The binder in this example covers a surface of a bacterial TusA family sulfurtransferase that is made of a loop near the N-terminus, the strand that follows it, and a neighbouring patch of strands bearing charged and aromatic side chains. The binder is a nanobody of 123 residues.

Target sequence: MNNQSSNKSKFISDFFIDITTDTCPMTFVKTKIQLEKMQSGQILEVLLNHGEPLKNVPLSAVELGHIILDQYAQEDGKTYRLFIRCA

Starting nanobody: QVQLVESGGGLVQAGGSLRLSCAASGRTSGLDIMGWFRQAPGKERESVAAIRLSTGRAHYADSVKGRFTISRDNSKNTVYLQMNSLKPEDTAVYYCAAREPPRGGEGRNTIYWGQGTQVTVSS

Predicted complex (target, then binder):
Amino acid sequence: MNNQSSNKSKFISDFFIDITTDTCPMTFVKTKIQLEKMQSGQILEVLLNHGEPLKNVPLSAVELGHIILDQYAQEDGKTYRLFIRCA
Amino acid sequence: QVQLVESGGGLVQAGGSLRLSCAASGRTSGLDIMGWFRQAPGKERESVAAIRLSTGRAHYADSVKGRFTISRDNSKNTVYLQMNSLKPEDTAVYYCAAREPPRGGEGRNTIYWGQGTQVTVSS
């Protein structure tokens, strides 16, 4: 599946990372590094903790020009899934 | 290796209902999400619905919310798309997709696709 389906497949993402075991600034650094490996239009799913990562990671991605497609809390109330489309 | 086999497509009058099925076979234990996409002639393929297999959490495109329901039967490695109140705009080839995260948990997901099943809604 090429890049053209990325926006239309936001619930079945192309790449996944789990930053729940990382702390600032590594949460953002890992996310940035992964996005730099991706092609425009591909979708990254990020599993992250509530709190500072949930504020900072999406803001940093937008500052770099990427698009936040969705985010939602998981059932544990402590972790979230974040979906980023690579610019 | 995972194979996806769709069934349940066909011709139906507007306002009618269809139920699509997608059975997964092979090494299915690594799948975490299954879903449905559709592609009408001359249009891009678009996501319709998806379900996380572990939790049953479903997501829907705005154009189908309230009319379509995705469900799962993990014992049969099968997902279903119940399509109600069908409109001519729903006419498309419907594809099942399944996602397998990489070994180690991070990186590029593997996405398996079915062959597609035609849904045609006549006025």

All structures and binding effects described here come from computation and would have to be checked by experiment. Residues are numbered sequentially along each chain, with no antibody numbering scheme.

In the starting model, the nanobody's CDR3 runs along target residues S13 to D18, making hydrogen bonds to their backbone. Binder residues I33, F37, R99 and I111 gather around the target's I12, while A50 and H59 rest on its F11. Binder R52 and R99 both form salt bridges with target E45, close to target R81. Each mutant carries one change, always in the nanobody, and is compared with the working design, which is the best sequence so far and at first the starting one.

G107N, in CDR3, is expected to leave binding about the same. The glycine makes a backbone hydrogen bond with target F16. Asparagine keeps it, packs against target I17 and Q34, and hydrogen bonds to Q34. Next door, however, binder E106 loses its contact with I17 and its bond to the backbone of target D18, so gains and losses may cancel. The glycine stays.

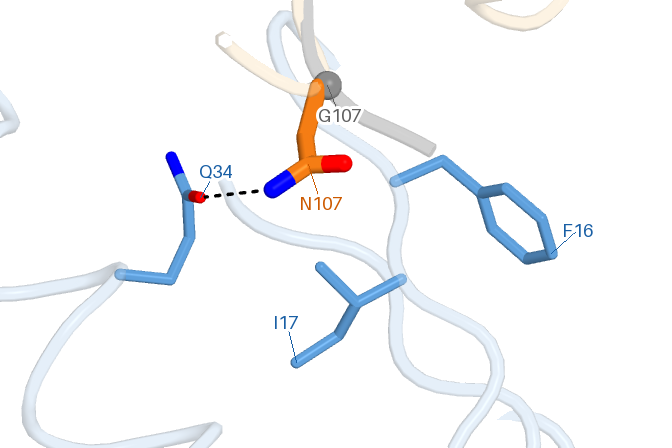
G107N beside target F16, I17 and Q34, with the old side chain in gray, the new one in orange and target residues in blue. Here and below, any dashes link polar atoms that lie close in one sampled model; the description keeps to bonds found in a majority of the models.

With G107F, the nanobody is expected to be a much weaker binder. The model finds no reliable placement for this mutant, so there are no new contacts to read. Since asparagine fits here, a plausible inference is that the large ring is too bulky for a residue whose backbone lies against target F16.

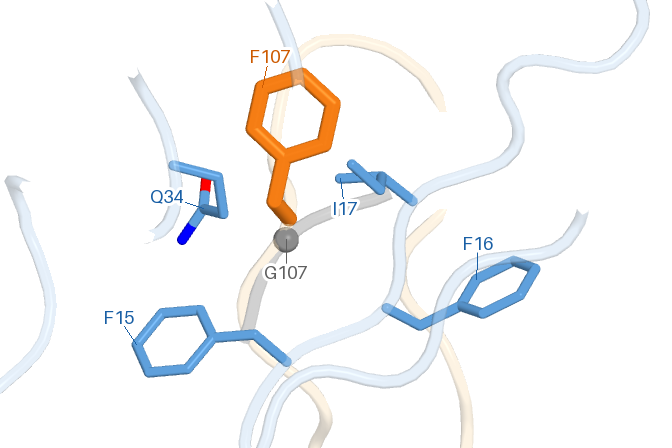
G107F with target F15, F16, I17 and Q34.

The R108L mutant is expected to bind more weakly. In the working design, this CDR3 arginine lies against the ring of target F15. Leucine might seem a natural partner for phenylalanine, but the complex can no longer be modelled with confidence. The site may need the reach or the positive charge of arginine.

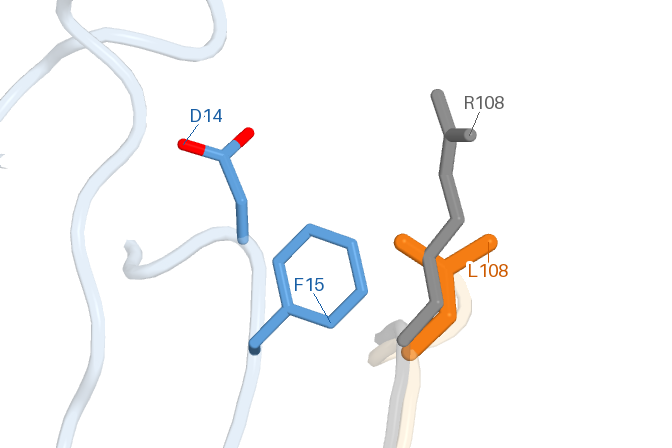
R108L near target D14 and F15.

R108Y is expected to give a much weaker binder. An aromatic side chain could in principle stack on target F15, yet again no dependable binding arrangement emerges. Tyrosine, like leucine, removes a flexible, positively charged side chain, and its rigid ring may be harder still to accommodate. Arginine is retained.

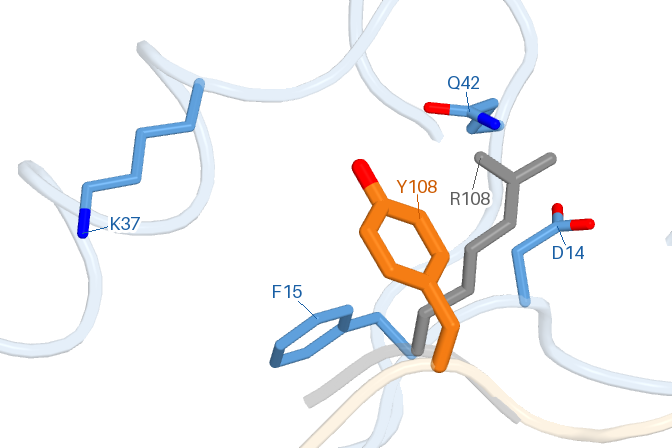
R108Y with target D14, F15, K37 and Q42.

In CDR2, R52W is expected to make a much stronger binder. The arginine forms a salt bridge with target E45, but it also presses against target R81, putting like charges together. Tryptophan gives up the salt bridge and keeps the packing on R81, and elsewhere binder I111 picks up a contact with target D14. The likely benefit is that repulsion gives way to a broad aromatic face, a good partner for an arginine side chain. This mutant becomes the working design.

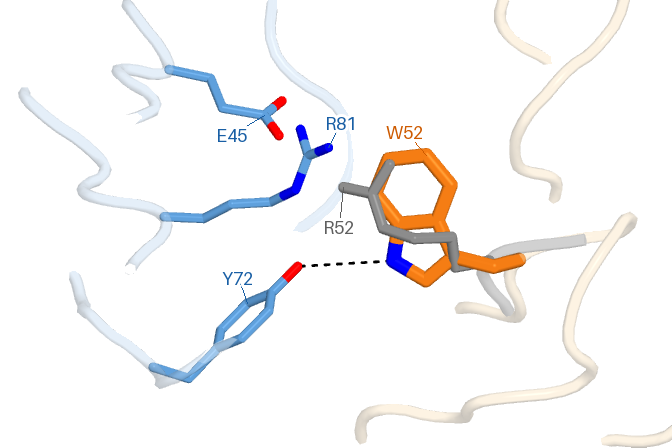
R52W with target E45, Y72 and R81.

Back in CDR3, E106I makes little difference to predicted binding. The glutamate packs on target I17 and D18 and hydrogen bonds to the D18 backbone. Isoleucine keeps only the I17 contact, but binder G105 now bonds to the backbone of D18, which may compensate. The negative charge appears dispensable, though with no gain the change is not kept.

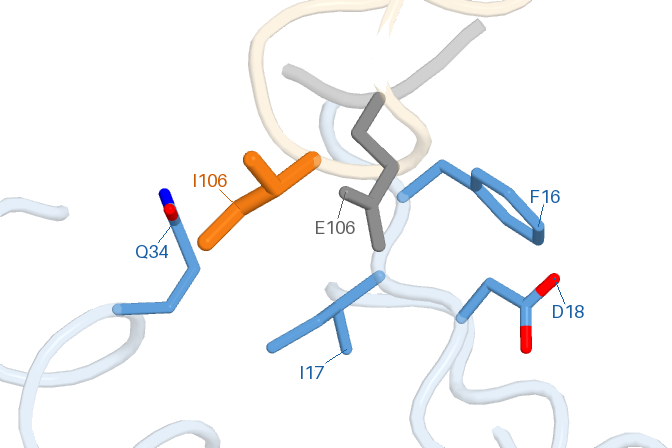
E106I beside target F16, I17, D18 and Q34.

The I111F mutant is expected to bind about as well as the working design. Isoleucine at this CDR3 position touches target I12 and D14, whereas phenylalanine touches only I12. The nanobody shifts, gaining contacts from its T55 to target E75 and its P102 to target F16, while its E106 lets go of target D18. A larger hydrophobic group seems tolerated without adding anything, and I111 remains.

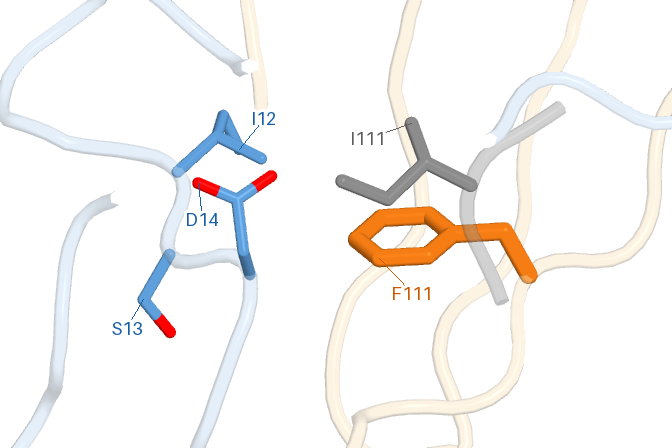
I111F near target I12, S13 and D14.

For G30S, in CDR1, predicted binding is essentially unchanged. Neither glycine nor serine makes a lasting contact with the target, so the added hydroxyl has no evident partner there. The change is set aside.

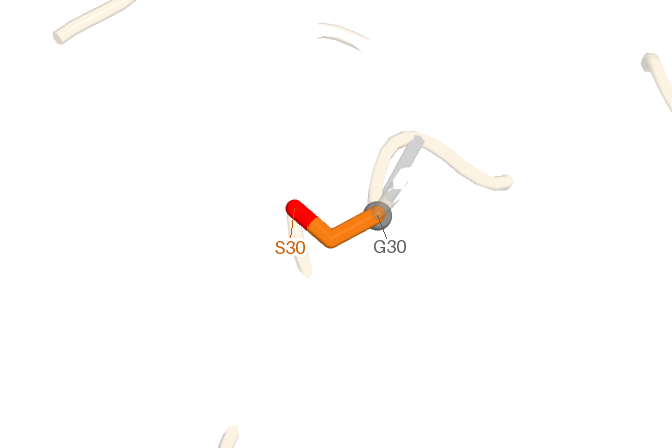
G30S, with no target residue close enough to be drawn.

I111H is expected to produce a weaker binder. Histidine still packs on target I12 and adds a hydrogen bond to the backbone of S13, but the D14 contact goes. The nanobody shifts, and its H59 leaves target Y72. Because phenylalanine is tolerated here, ring size is an unlikely culprit. More probably, a polar ring suits the hydrophobic I12 poorly, and the new bond does not repay that cost.

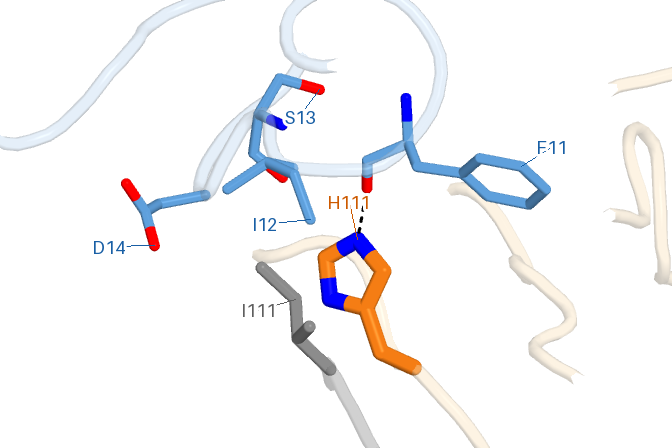
I111H with target F11, I12, S13 and D14.

With N109P in CDR3, a much weaker binder is expected. The asparagine hydrogen bonds to target S13 and pairs backbone to backbone with D14. Proline loses these bonds and settles against target F15 and F16 as the nanobody moves. It has no backbone NH to donate and it constrains the chain, so the loss probably reflects disrupted pairing between CDR3 and the target.

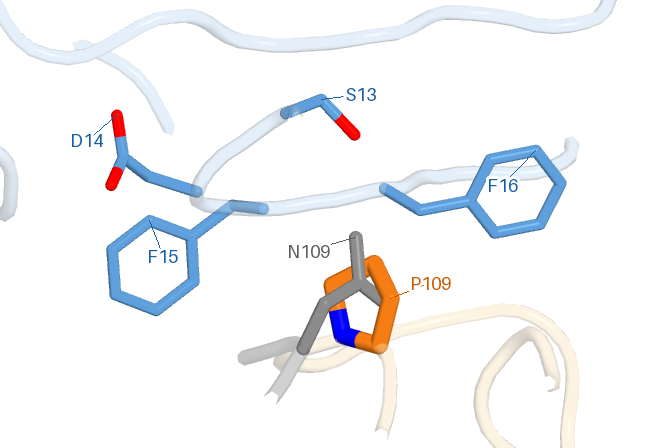
N109P beside target S13, D14, F15 and F16.

Shortening a side chain with E106D is expected to weaken binding. Aspartate keeps the charge but loses the glutamate's contacts with target I17 and D18, making a hydrogen bond to target Q34 through its backbone instead. Isoleucine holds on to I17 and is tolerated, which suggests that packing on I17 matters more here than charge.

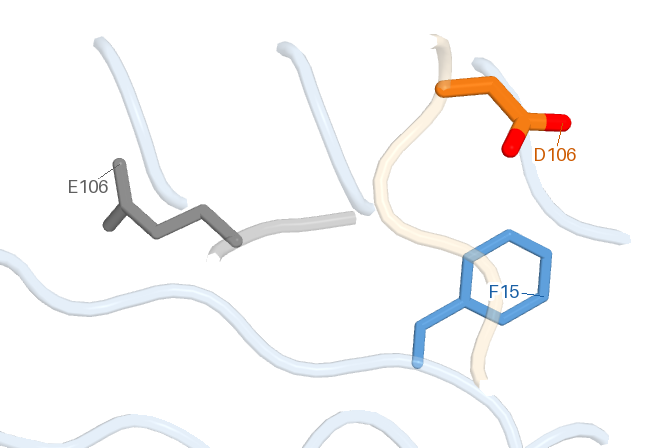
E106D with target F15, shown with the old binder laid onto the new pose.

The R99L mutant is expected to be a far weaker binder. This CDR3 arginine packs on target I12, hydrogen bonds to S13 and, in the working design, supplies the salt bridge to E45. With leucine, the model cannot settle on a convincing complex. Leucine can make neither polar interaction, and these presumably outweigh the cost of having R99 near target R81.

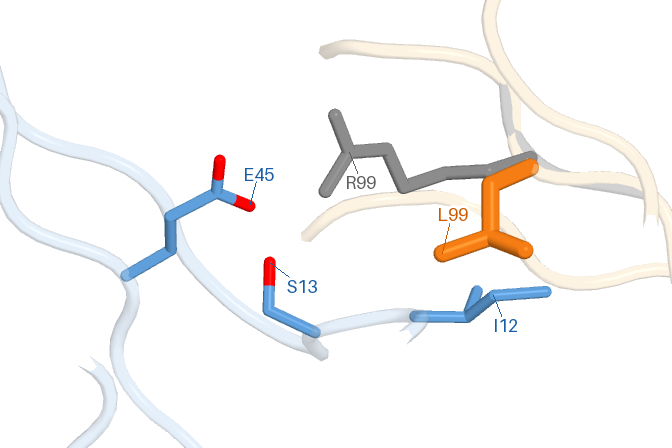
R99L with target I12, S13 and E45, shown with the mutant laid onto the earlier design's pose.

N109I is expected to yield a stronger binder. Isoleucine gives up the asparagine's hydrogen bonds to target S13 but, unlike proline, keeps the backbone bond with D14, and it packs along S13, D14, F15 and F16. The interface also rearranges: binder F37 moves from target I12 to F11, and binder A50 and H59 now meet target K10. Added hydrophobic contact on an intact backbone pairing is a likely explanation, though the rearrangement may contribute. The working design now carries both R52W and N109I.

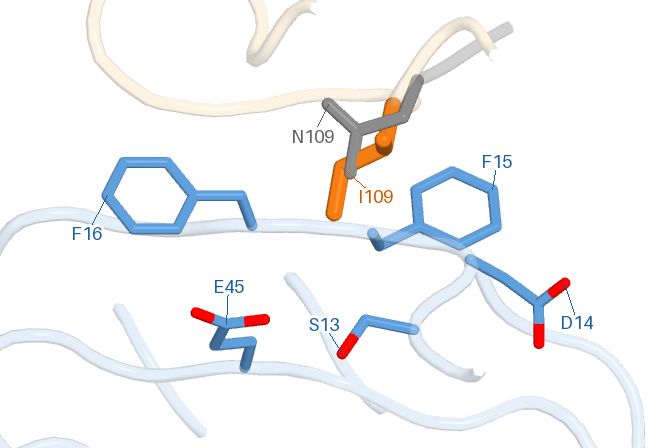
N109I with target S13, D14, F15, F16 and E45.

R108K leaves the expected strength of binding about where it is. Lysine lies against target F15 just as arginine does. Set beside the leucine and tyrosine mutants, which were made before N109I, this suggests that the position prefers a long, flexible, positive side chain. Lysine offers no advantage, so R108 stays.

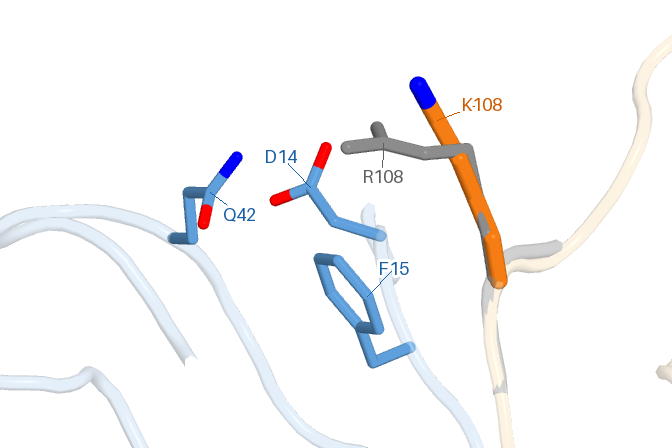
R108K near target D14, F15 and Q42.

Reversing an earlier change with W52R is expected to give a much weaker binder. The arginine packs on target R81 as tryptophan does, but it restores the close approach of like charges, this time without a salt bridge to target E45. Binder A50 also loses target K10. The predicted advantage of tryptophan therefore holds with I109 in place.

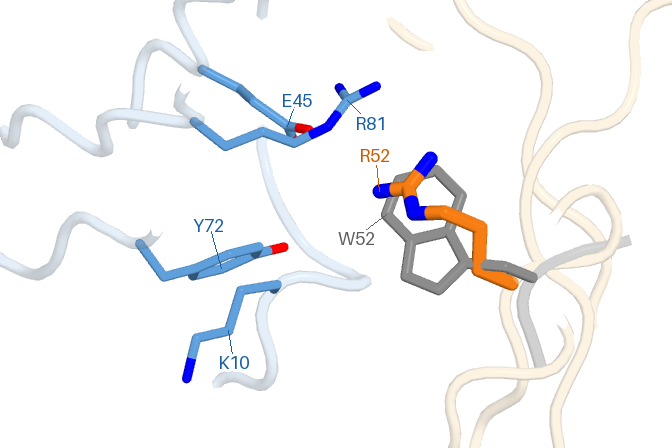
W52R with target K10, E45, Y72 and R81.

The W52G mutant is expected to be a weaker binder. Glycine has no side chain to lay against target R81 and makes no stable contact. The predicted loss is smaller than with arginine, which suggests that tryptophan helps both by removing an unfavorable charge and by providing packing of its own. W52 is kept.

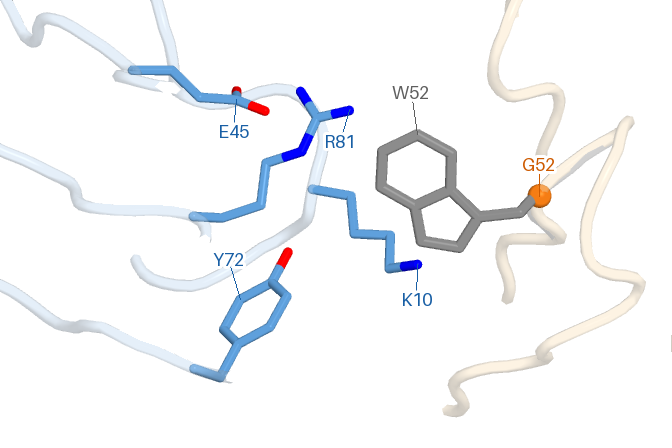
W52G with target K10, E45, Y72 and R81.

G105S, in CDR3, has no clear effect on predicted binding. Glycine and serine make the same backbone hydrogen bond with target D18. That bond needs no particular side chain, and the small serine seems to fit without contributing, so the glycine remains.

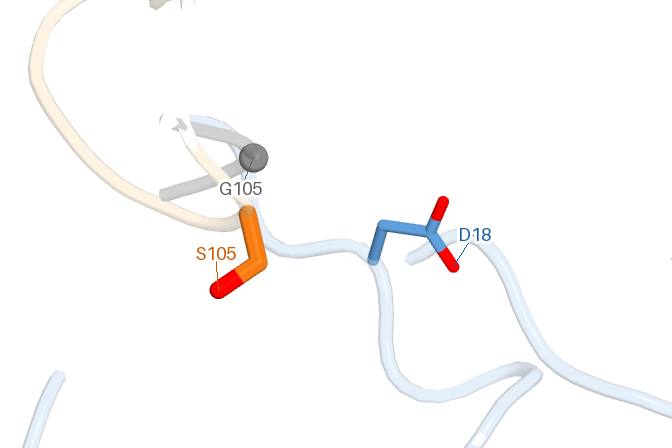
G105S beside target D18.

With E106Q, binding is expected to stay much the same. Glutamine keeps the glutamate's packing on target I17 and adds a hydrogen bond to target Q34, which brings no evident benefit. As with isoleucine, the charge can apparently go as long as the I17 contact survives. The change is not adopted.

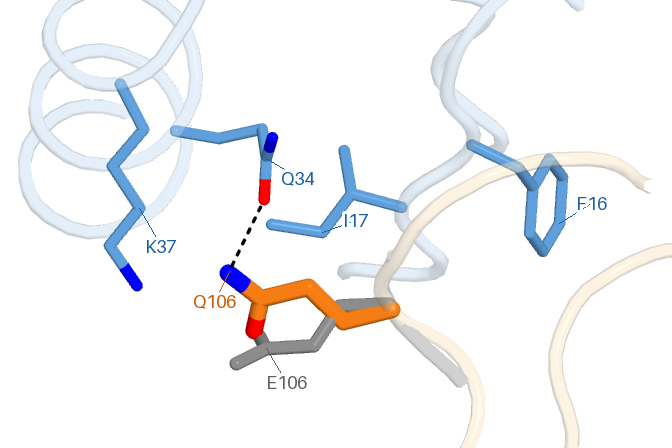
E106Q with target F16, I17, Q34 and K37.

In CDR2, R57K is expected to make neither a stronger nor a weaker binder. The arginine only grazes target A73 and E75, while lysine packs against E75. The swap preserves the positive charge at what seems to be the margin of the interface, and the working design keeps R57.

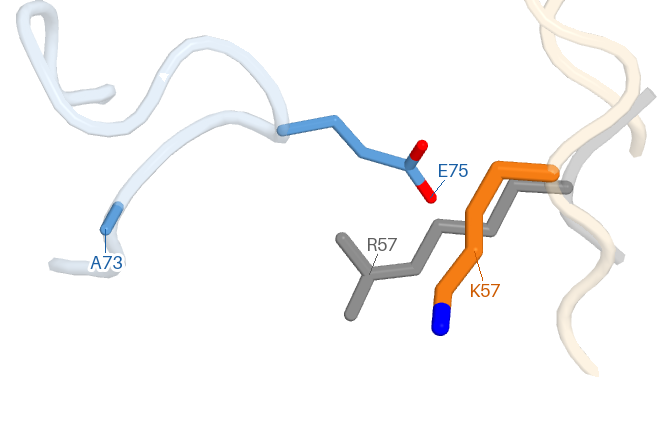
R57K near target A73 and E75.

The best design overall combines R52W and N109I. It is expected to be a much stronger binder than the starting nanobody, and its interface is modelled with confidence.

Final nanobody: QVQLVESGGGLVQAGGSLRLSCAASGRTSGLDIMGWFRQAPGKERESVAAIWLSTGRAHYADSVKGRFTISRDNSKNTVYLQMNSLKPEDTAVYYCAAREPPRGGEGRITIYWGQGTQVTVSS

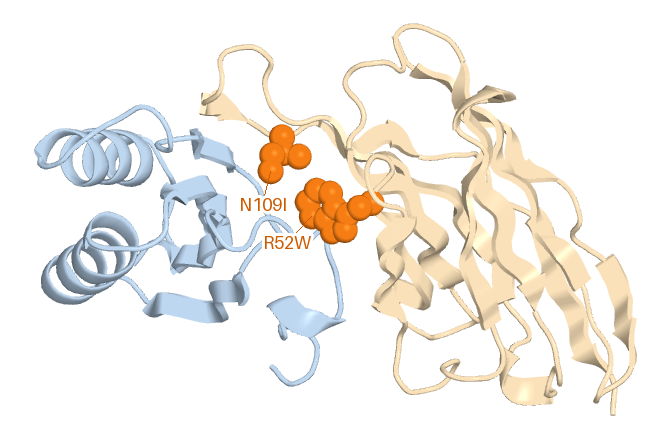
The whole final complex, with the target in pale blue, the binder in pale orange and the side chains that differ from the start as orange spheres.

For this target, the predictions favor a CDR3 that follows the stretch from D14 to D18 backbone to backbone, through binder positions 109, 107 and 105. Position 109 does best with isoleucine, which keeps that pairing while packing on target F15 and F16. Position 108 favors arginine or lysine against F15, and position 106 a side chain that can pack on target I17, whether charged or not. In the final model, target F11 is surrounded by binder I33, F37, A97, R99 and I111, and position 111 appears to prefer a hydrophobic residue.

At the charged patch, the predictions favor arginine at binder position 99 to pair with target E45, and tryptophan at position 52 to cover target R81. They argue against arginine or glycine at 52, leucine at 99, aspartate at 106, phenylalanine at 107, leucine or tyrosine at 108, proline at 109 and histidine at 111. Conservative changes at 30, 57 and 105 are expected to matter little, and an extra hydrogen bond alone is no assurance of stronger predicted binding.